Reading a nanobody interface one change at a time: a worked example

Target, Type IV toxin-antitoxin system AbiEi family antitoxin domain-containing protein from Micrococcaceae: MKVDTALALVDHRWPRQVVASTSDLAAAGLDSRVLTAAVQSGAVFRLRRGAYVRSSYWNTLTPCTAM

Starting nanobody, the binder, numbered straight through from its first residue: QVQLQESGGGLVQAGGSLRLSCAASGSTSSIAFTGWYRQAPGKEREFVAGILSGGITTYADSVKGRFTISRDNAKNTVYLQMNSLKPEDTAVYYCAVIDRRLPRPLTPEAGSMDYWGQGTQVTVSS

Computed backbone of the complex, before any changes:
Amino acid sequence: MKVDTALALVDHRWPRQVVASTSDLAAAGLDSRVLTAAVQSGAVFRLRRGAYVRSSYWNTLTPCTAM
Amino acid sequence: QVQLQESGGGLVQAGGSLRLSCAASGSTSSIAFTGWYRQAPGKEREFVAGILSGGITTYADSVKGRFTISRDNAKNTVYLQMNSLKPEDTAVYYCAVIDRRLPRPLTPEAGSMDYWGQGTQVTVSS
């Protein structure tokens, strides 16, 4: 699948859940081929098998601000 | 260099409850995700519950409504409250974390968790 097509689908169809399961994504029309392309391009981060977040969200998670 | 130690496992009757603890030590400041996993004999390790550093939780369908994950930042400890336990929940339970600063391969199957605990046994009798 072309990366641009996968990214457009992720942008348009990501469900309301911040952490989306494989079933949440499938119900939104984001199948495994779309998810594989999005993970490989860095647009989606896979927390574990079957749980995903947008990288834009993942990158907002603050590491400890220890001095 | 994160060390994780699980505790709180044991033997319990079906319908009972247990609370598991995952105490983290070492360089814990960049932990962005803590997950509980379990493995029954002869089966693959499977995800149970997880918590992001921002507080958002996620659960496997099989435990949703029965298990609750929570975090005590002062103690560097993540908990799994397990209620309405079933014999099918019998497994070794592991905690594991993702360190946001560690480099990660782009392939989805490559080492998604950076550090693992040694596990704690949960046995649910009928």

Every structure and every outcome below is computed, not measured: a structure prediction model's confidence in the interface stands in for the effect of each sequence change.

What happens with S112A? S112 sits in CDR3, the longest of the binder's three variable loops, and has no lasting contact with the target. The change trims a small polar side chain to a methyl group.

Prediction: this variant scores below the parent sequence, which stays as it is. The model does not settle on a pose it trusts, so there are no new contacts to read. Since S112 touches nothing on the target, the contacts do not explain the loss.

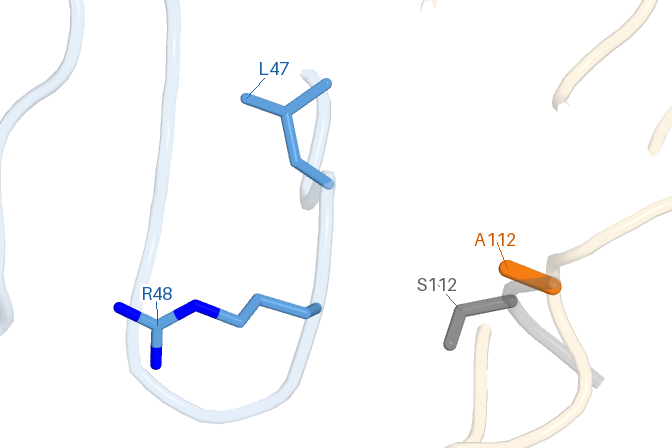
S112A on the binder, with the old side chain in gray, the new one in orange and target residues L47 and R48 in blue. Here and below, any dashes link polar atoms that lie close in one sampled model; only those that persist from model to model count as bonds in the text.

What if F33W and M113F are made together? F33, in CDR1, lies against the target's L47 and W58. M113, in CDR3, only grazes L47. Both changes put a large aromatic ring at or near the same greasy patch.

Prediction: the pair is predicted to bind worse than the parent sequence, which is kept. Again no reliable pose emerges. The added bulk may be hard to fit beside L47 and W58, but the two changes came together and neither can be blamed alone.

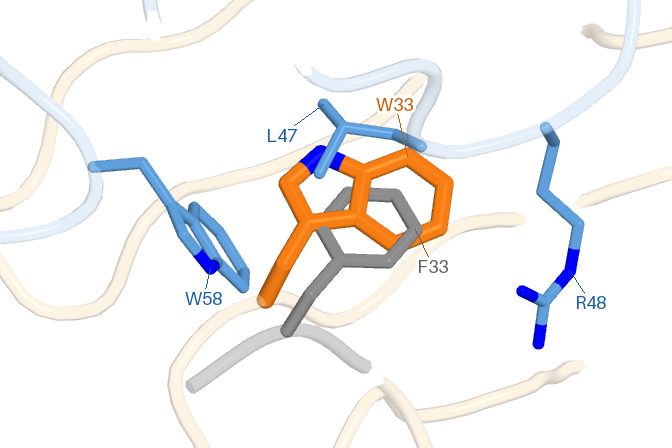
F33W on the binder, beside target residues L47, R48 and W58.

What do S30G and S112R do as a pair? S30, in CDR1, just brushes the target's P63, and S112 still touches nothing. One change removes a side chain; the other adds a long, positively charged one.

Prediction: the variant scores above the parent sequence and replaces it. Neither G30 nor R112 makes a lasting contact itself. The differences lie elsewhere: A32 now reaches the target's L61, while T58 and the backbone of Y59 each hydrogen-bond to the target's R48. S29 loses its contact with C64. The contacts cannot say which change helped.

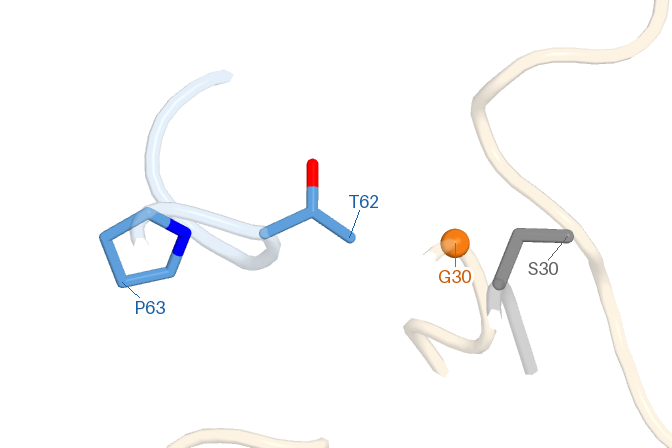
S30G on the binder, near target residues T62 and P63.

Now T58D. T58 is in CDR2, where it rests against the target's V19 and hydrogen-bonds to R48, a strand residue. The change swaps a neutral hydroxyl side chain for a negatively charged one of similar size. What follows?

Prediction: this variant is predicted to bind far better, and D58 joins the parent sequence. D58 stays against V19 and now forms a salt bridge with R48, while A110 loses its contact with R46. The likely reason is charge: an acid facing an arginine should attract it more strongly than a neutral hydroxyl does.

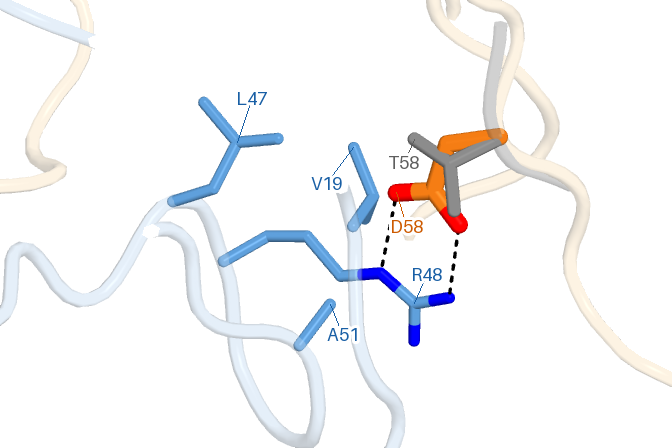
T58D on the binder, with target residues V19, L47, R48 and A51.

How does the binder respond to G30E plus D58S? G30 has no lasting contact with the target. D58 touches V19 and holds the salt bridge with R48. One change adds a negative charge in CDR1, and the other removes one from CDR2.

Prediction: far below the parent sequence, which is retained. The model offers no dependable pose. Serine is polar but uncharged, so losing the salt bridge is a plausible cause, though G30E may contribute too.

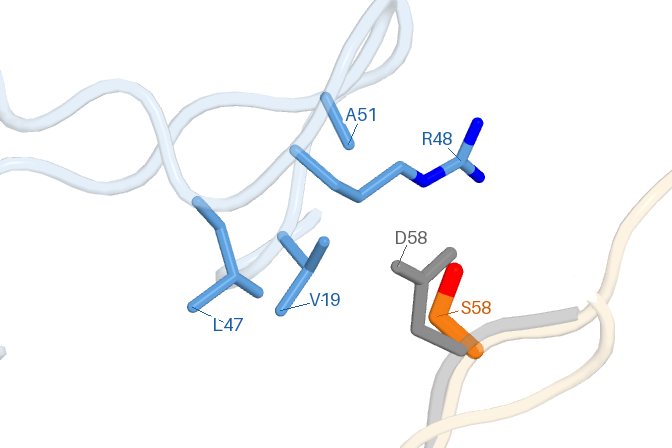
D58S on the binder, laid onto the earlier design's pose, with target residues V19, L47, R48 and A51.

Does I56V matter? I56, in CDR2, sits against the target's V18. Valine is also greasy and branched, but one carbon smaller.

Prediction: the variant scores level with the parent sequence, which is not replaced. V56 keeps the contact with V18. Both side chains are nonpolar and close in size, which probably explains why so little changes.

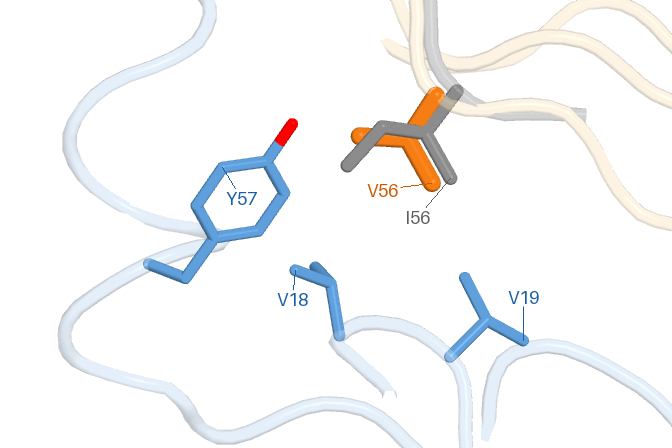
I56V on the binder, with target residues V18, V19 and Y57.

What about A110F? A110, in CDR3, makes a small nonpolar contact with the target's F45. The change replaces a methyl group with a full aromatic ring.

Prediction: no real difference from the parent sequence, which carries on unchanged. F110 makes no lasting contact with the target, so the contact with F45 is gone. That the score holds suggests this contact contributes little here.

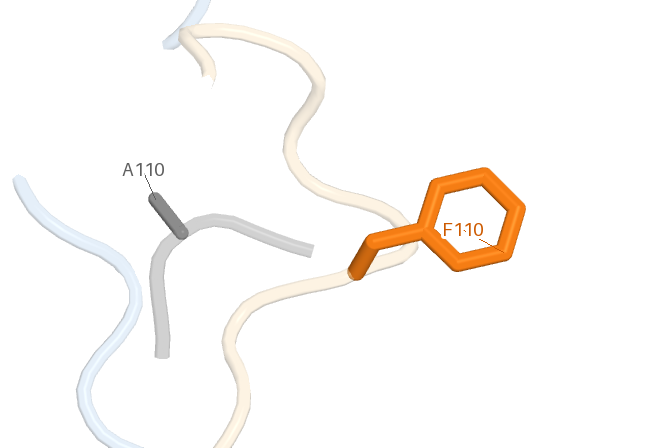
A110F, with the old binder laid onto the new pose; no target residue is close enough to be drawn.

Consider R100Y. R100, in CDR3, lies against the target's W58 and N59, and its side chain hydrogen-bonds to N59, including the backbone. Tyrosine is aromatic and can still hydrogen-bond, but it is shorter and uncharged. Is that enough?

Prediction: the variant is predicted to bind far worse, and the parent sequence stands. Y100 moves to the target's P63 and makes none of the hydrogen bonds to N59. L52 gains a contact with Y57, while A32 loses L61. Arginine's longer, more polar reach is probably what tyrosine cannot replace.

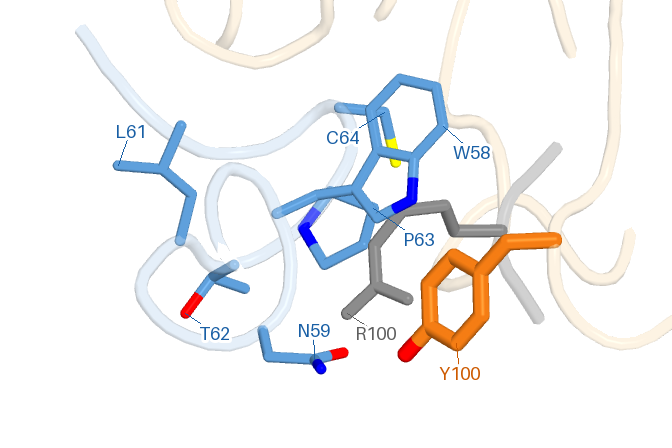
R100Y on the binder, with target residues W58, N59, L61, T62, P63 and C64.

What if the acid in CDR2 becomes a large aromatic, D58W? D58 rests on the target's V19 and is paired with R48 in a salt bridge.

Prediction: far below the parent sequence, so D58 remains. There is no pose firm enough to interpret. Tryptophan is much bulkier and carries no negative charge, and either property could count against it beside R48.

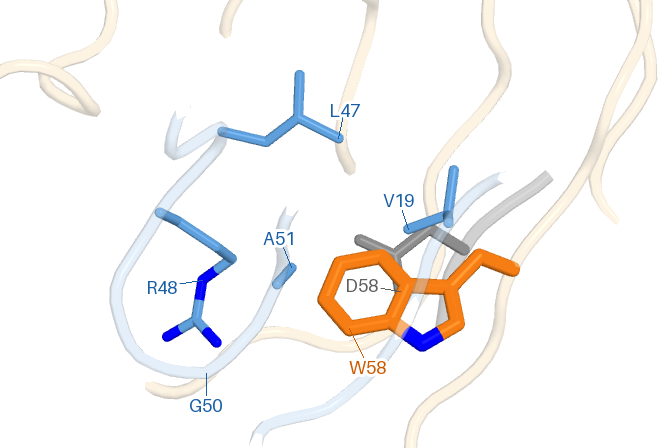
D58W on the binder, with target residues V19, L47, R48, G50 and A51.

Next come A32L and P108T together. A32, in CDR1, touches the target's W58 and L61. P108, in CDR3, only skims V39 and R46. One change enlarges a greasy side chain; the other trades a rigid proline for a polar threonine.

Prediction: the pair scores above the parent sequence, and both changes are carried forward. L32 touches W58 and L61 and adds P63, while T108 has no lasting contact. Elsewhere, the backbone of I31 hydrogen-bonds with that of C64, the side chain of S53 hydrogen-bonds to the backbone of T62, and L52 meets Y57. I98 loses F45, and R100 loses W58 and its bond to the backbone of N59. Leucine's greater nonpolar surface may help, but the two changes are not separated.

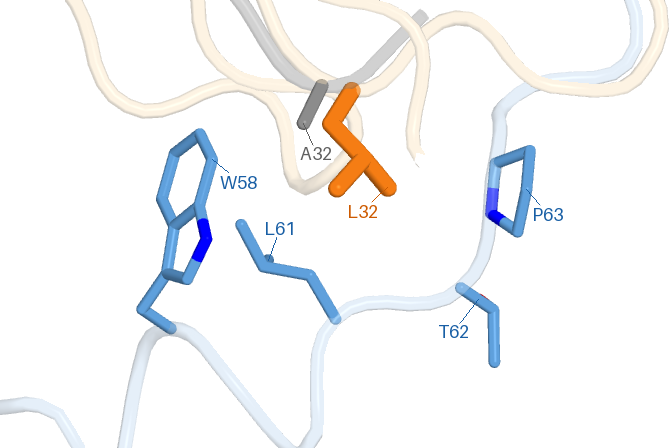
A32L on the binder, with target residues W58, L61, T62 and P63.

What do F33Y and G111L do together? F33 lies against the target's L47 and W58. G111, in CDR3, lightly touches R46, L47 and R48. The first change adds a hydroxyl to the ring; the second gives a bare glycine a greasy side chain.

Prediction: this variant is predicted to bind worse, and the parent sequence holds its place. Y33 keeps both of its contacts, but L111 has none that last. I98 regains F45 and T108 gains V39 and R46, while L52 loses Y57, Y59 loses its hydrogen bond to R48 and L106 loses G42. A polar hydroxyl in a greasy spot could cost something, as could the bulk at 111; the pair does not show which.

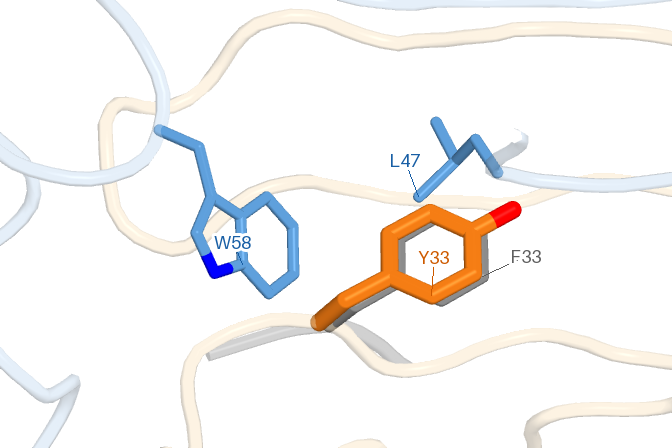
F33Y on the binder, with target residues L47 and W58.

Can threonine stand in for the acid, as D58T? D58 has V19 beside it and a salt bridge with the target's R48.

Prediction: far below the parent sequence, which keeps D58. T58 still touches V19 and still hydrogen-bonds to R48, but the salt bridge is gone. I56 gains Y57, F33 loses W58 and L106 loses G42. With size and neighbors so similar, the missing negative charge is the likeliest reason.

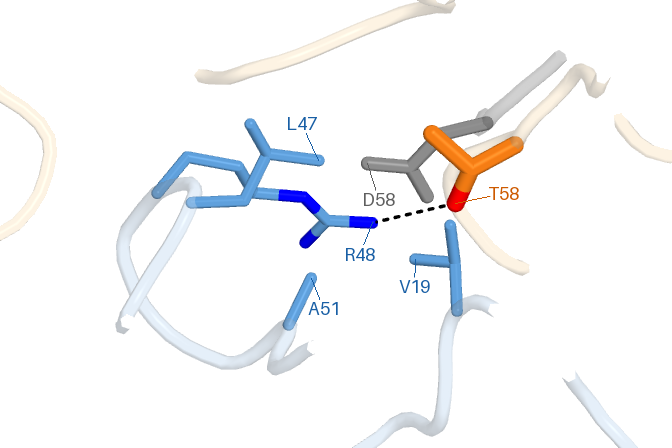
D58T on the binder, with target residues V19, L47, R48 and A51.

How do L32N and S53D fare as a pair? L32 lies against the target's W58, L61 and P63. S53, in CDR2, hydrogen-bonds to the backbone of T62 and sits against P63 and C64. One change makes a greasy side chain polar, and the other makes a small neutral one acidic.

Prediction: the variant is predicted to bind far worse, and neither change is kept. N32 holds W58 and L61 but loses P63. D53 touches only L61, without the hydrogen bond to T62. L52 picks up V19 and L61, while I31 and Y59 lose their hydrogen bonds to C64 and R48, and R71 loses C64. Polarity in a nonpolar pocket and the lost hydrogen bond are both plausible causes, and the pair cannot divide the blame.

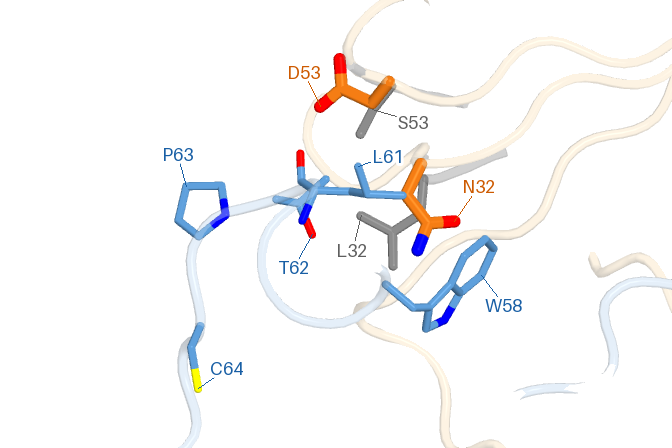
L32N and S53D on the binder, with target residues W58, L61, T62, P63 and C64.

Is D58N a gentler test? Asparagine nearly matches aspartate in size and shape but is neutral. D58 contacts V19 and forms the salt bridge with R48.

Prediction: the score falls far below that of the parent sequence, which is unchanged. N58 keeps a hydrogen bond to R48 but loses both the salt bridge and the contact with V19. Because the two side chains are so alike in size, this variant points strongly to charge.

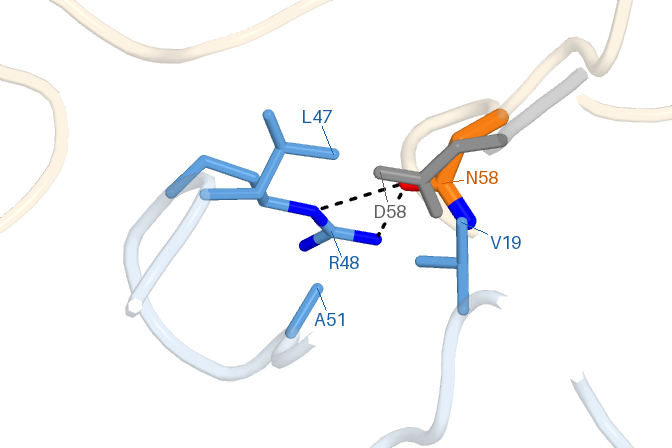
D58N on the binder, with target residues V19, L47, R48 and A51.

What if G30S accompanies D58T? G30 now grazes the target's P63, while D58 has its usual partners, V19 and R48.

Prediction: far worse than the parent sequence, which goes on as before. S30 grazes P63 just as G30 did. T58 keeps V19 and a hydrogen bond to R48 without the salt bridge, and L52 and L106 lose Y57 and G42. D58T alone already scores far lower, so the lost charge could account for this result, and the effect of G30S stays unclear.

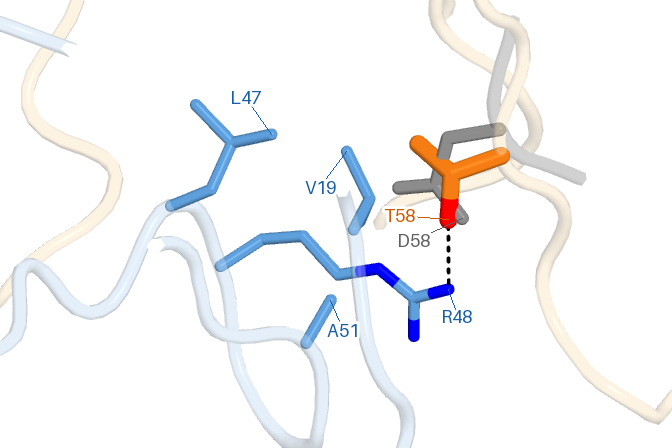
D58T on the binder, from the variant that also carries G30S, with target residues V19, L47, R48 and A51.

Does R112A matter, given that R112 has no lasting contact with the target? The change removes a long, charged side chain and leaves a methyl group.

Prediction: this variant is predicted to bind far worse, and R112 stays in the parent sequence. The model gives no pose worth reading. The contacts do not explain the drop; R112 may act indirectly, perhaps by supporting CDR3, but that is a guess.

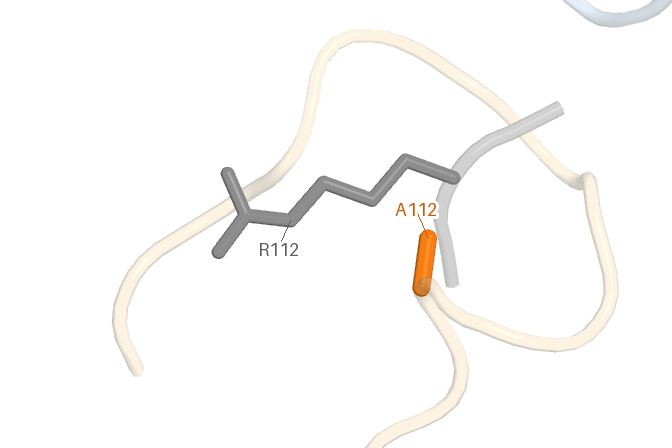
R112A on the binder; no target residue is close enough to be drawn.

What happens when D58T and R112A are combined? D58 supplies the salt bridge to the target's R48 and a contact with V19; R112 touches nothing on the target.

Prediction: far below the parent sequence, with neither change kept. No trustworthy pose appears. Each change alone also scores far lower, so the result fits both, and the likely loss of charge opposite R48 is the part the chemistry explains.

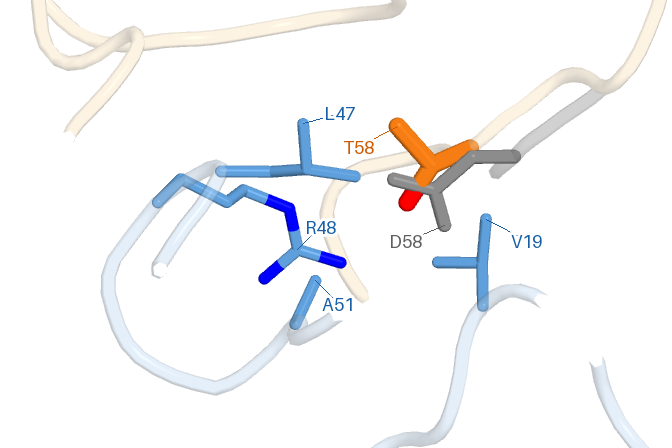
D58T on the binder, from the variant that also carries R112A, with target residues V19, L47, R48 and A51.

And D58T with G111S? D58 is again the partner of V19 and R48, and G111 makes only light contact with the target's R46, L47 and R48.

Prediction: the pair is predicted to bind far worse than the parent sequence, which is retained. Its pose is too uncertain to interpret. Losing the acid is enough to explain the fall, since D58T alone does the same; what G111S adds cannot be told.

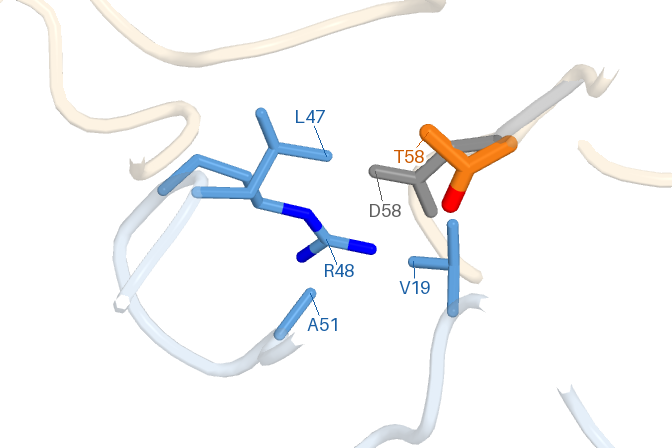
D58T on the binder, from the variant that also carries G111S, laid onto the earlier design's pose, with target residues V19, L47, R48 and A51.

Finally, what do I56W and G111S do together? I56 sits against the target's V18, and G111 brushes R46, L47 and R48. The changes bring a large aromatic ring to CDR2 and a small hydroxyl to CDR3.

Prediction: far below the parent sequence, which remains. Yet W56 touches both V18 and V19, and S111 hydrogen-bonds to the backbone of R46 through its own backbone and its side chain. L32 gains T62 and T108 gains T36 and R46, while L52 loses Y57 and L106 loses G42. The gained contacts do not explain the fall. Tryptophan's bulk may disturb the fit, but the pair leaves that open.

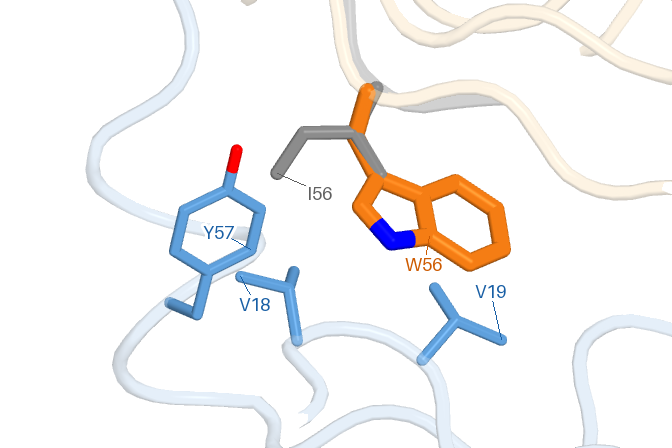
I56W on the binder, with target residues V18, V19 and Y57.

The overall best is therefore the parent sequence set by A32L and P108T, which scores far above the starting nanobody. It carries S30G, A32L, T58D, P108T and S112R: QVQLQESGGGLVQAGGSLRLSCAASGSTSGILFTGWYRQAPGKEREFVAGILSGGITDYADSVKGRFTISRDNAKNTVYLQMNSLKPEDTAVYYCAVIDRRLPRPLTTEAGRMDYWGQGTQVTVSS

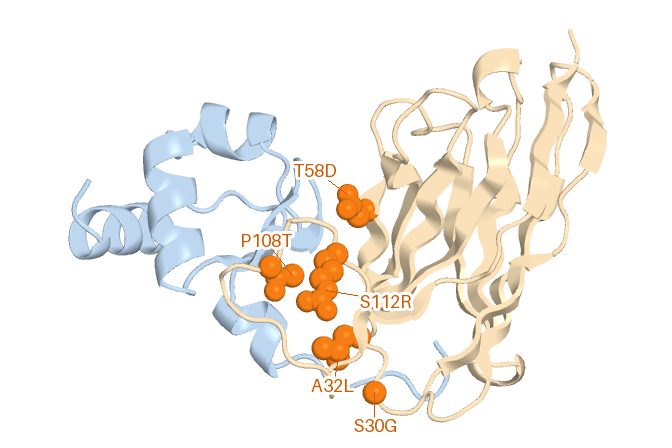
The whole final complex, with the target in pale blue, the binder in pale orange and the side chains that differ from the start as orange spheres.

What does this target want from a binder? The predictions most clearly favor a negative charge at binder position 58, facing the target's R48. Threonine, asparagine and tryptophan each score far lower there when tried alone, and serine does too alongside another change. A hydrogen bond to R48 is not enough by itself.

Around the target's W58, L61 and P63, the predictions favor nonpolar side chains in CDR1. Leucine at 32 arrives in a better-scoring pair and asparagine in a far worse one, so the lesson is likely but not isolated. Phenylalanine at 33 lies against L47 and W58; tryptophan and tyrosine there both score lower, each with a second change. A small serine at 53 suits the stretch from T62 to C64, and aspartate there appears only in a failing pair.

At 56, a medium-sized greasy side chain suits V18: isoleucine and valine score alike, while tryptophan is best avoided, with the doubt that it was paired. Position 100 favors arginine over tyrosine, though the bonds to N59 seen when that was tested are not part of the final interface. Position 112 favors arginine over alanine for reasons the contacts do not show. Position 110 seems tolerant, and glycine at 111 is safest left alone, since leucine and serine there appear only in lower-scoring pairs.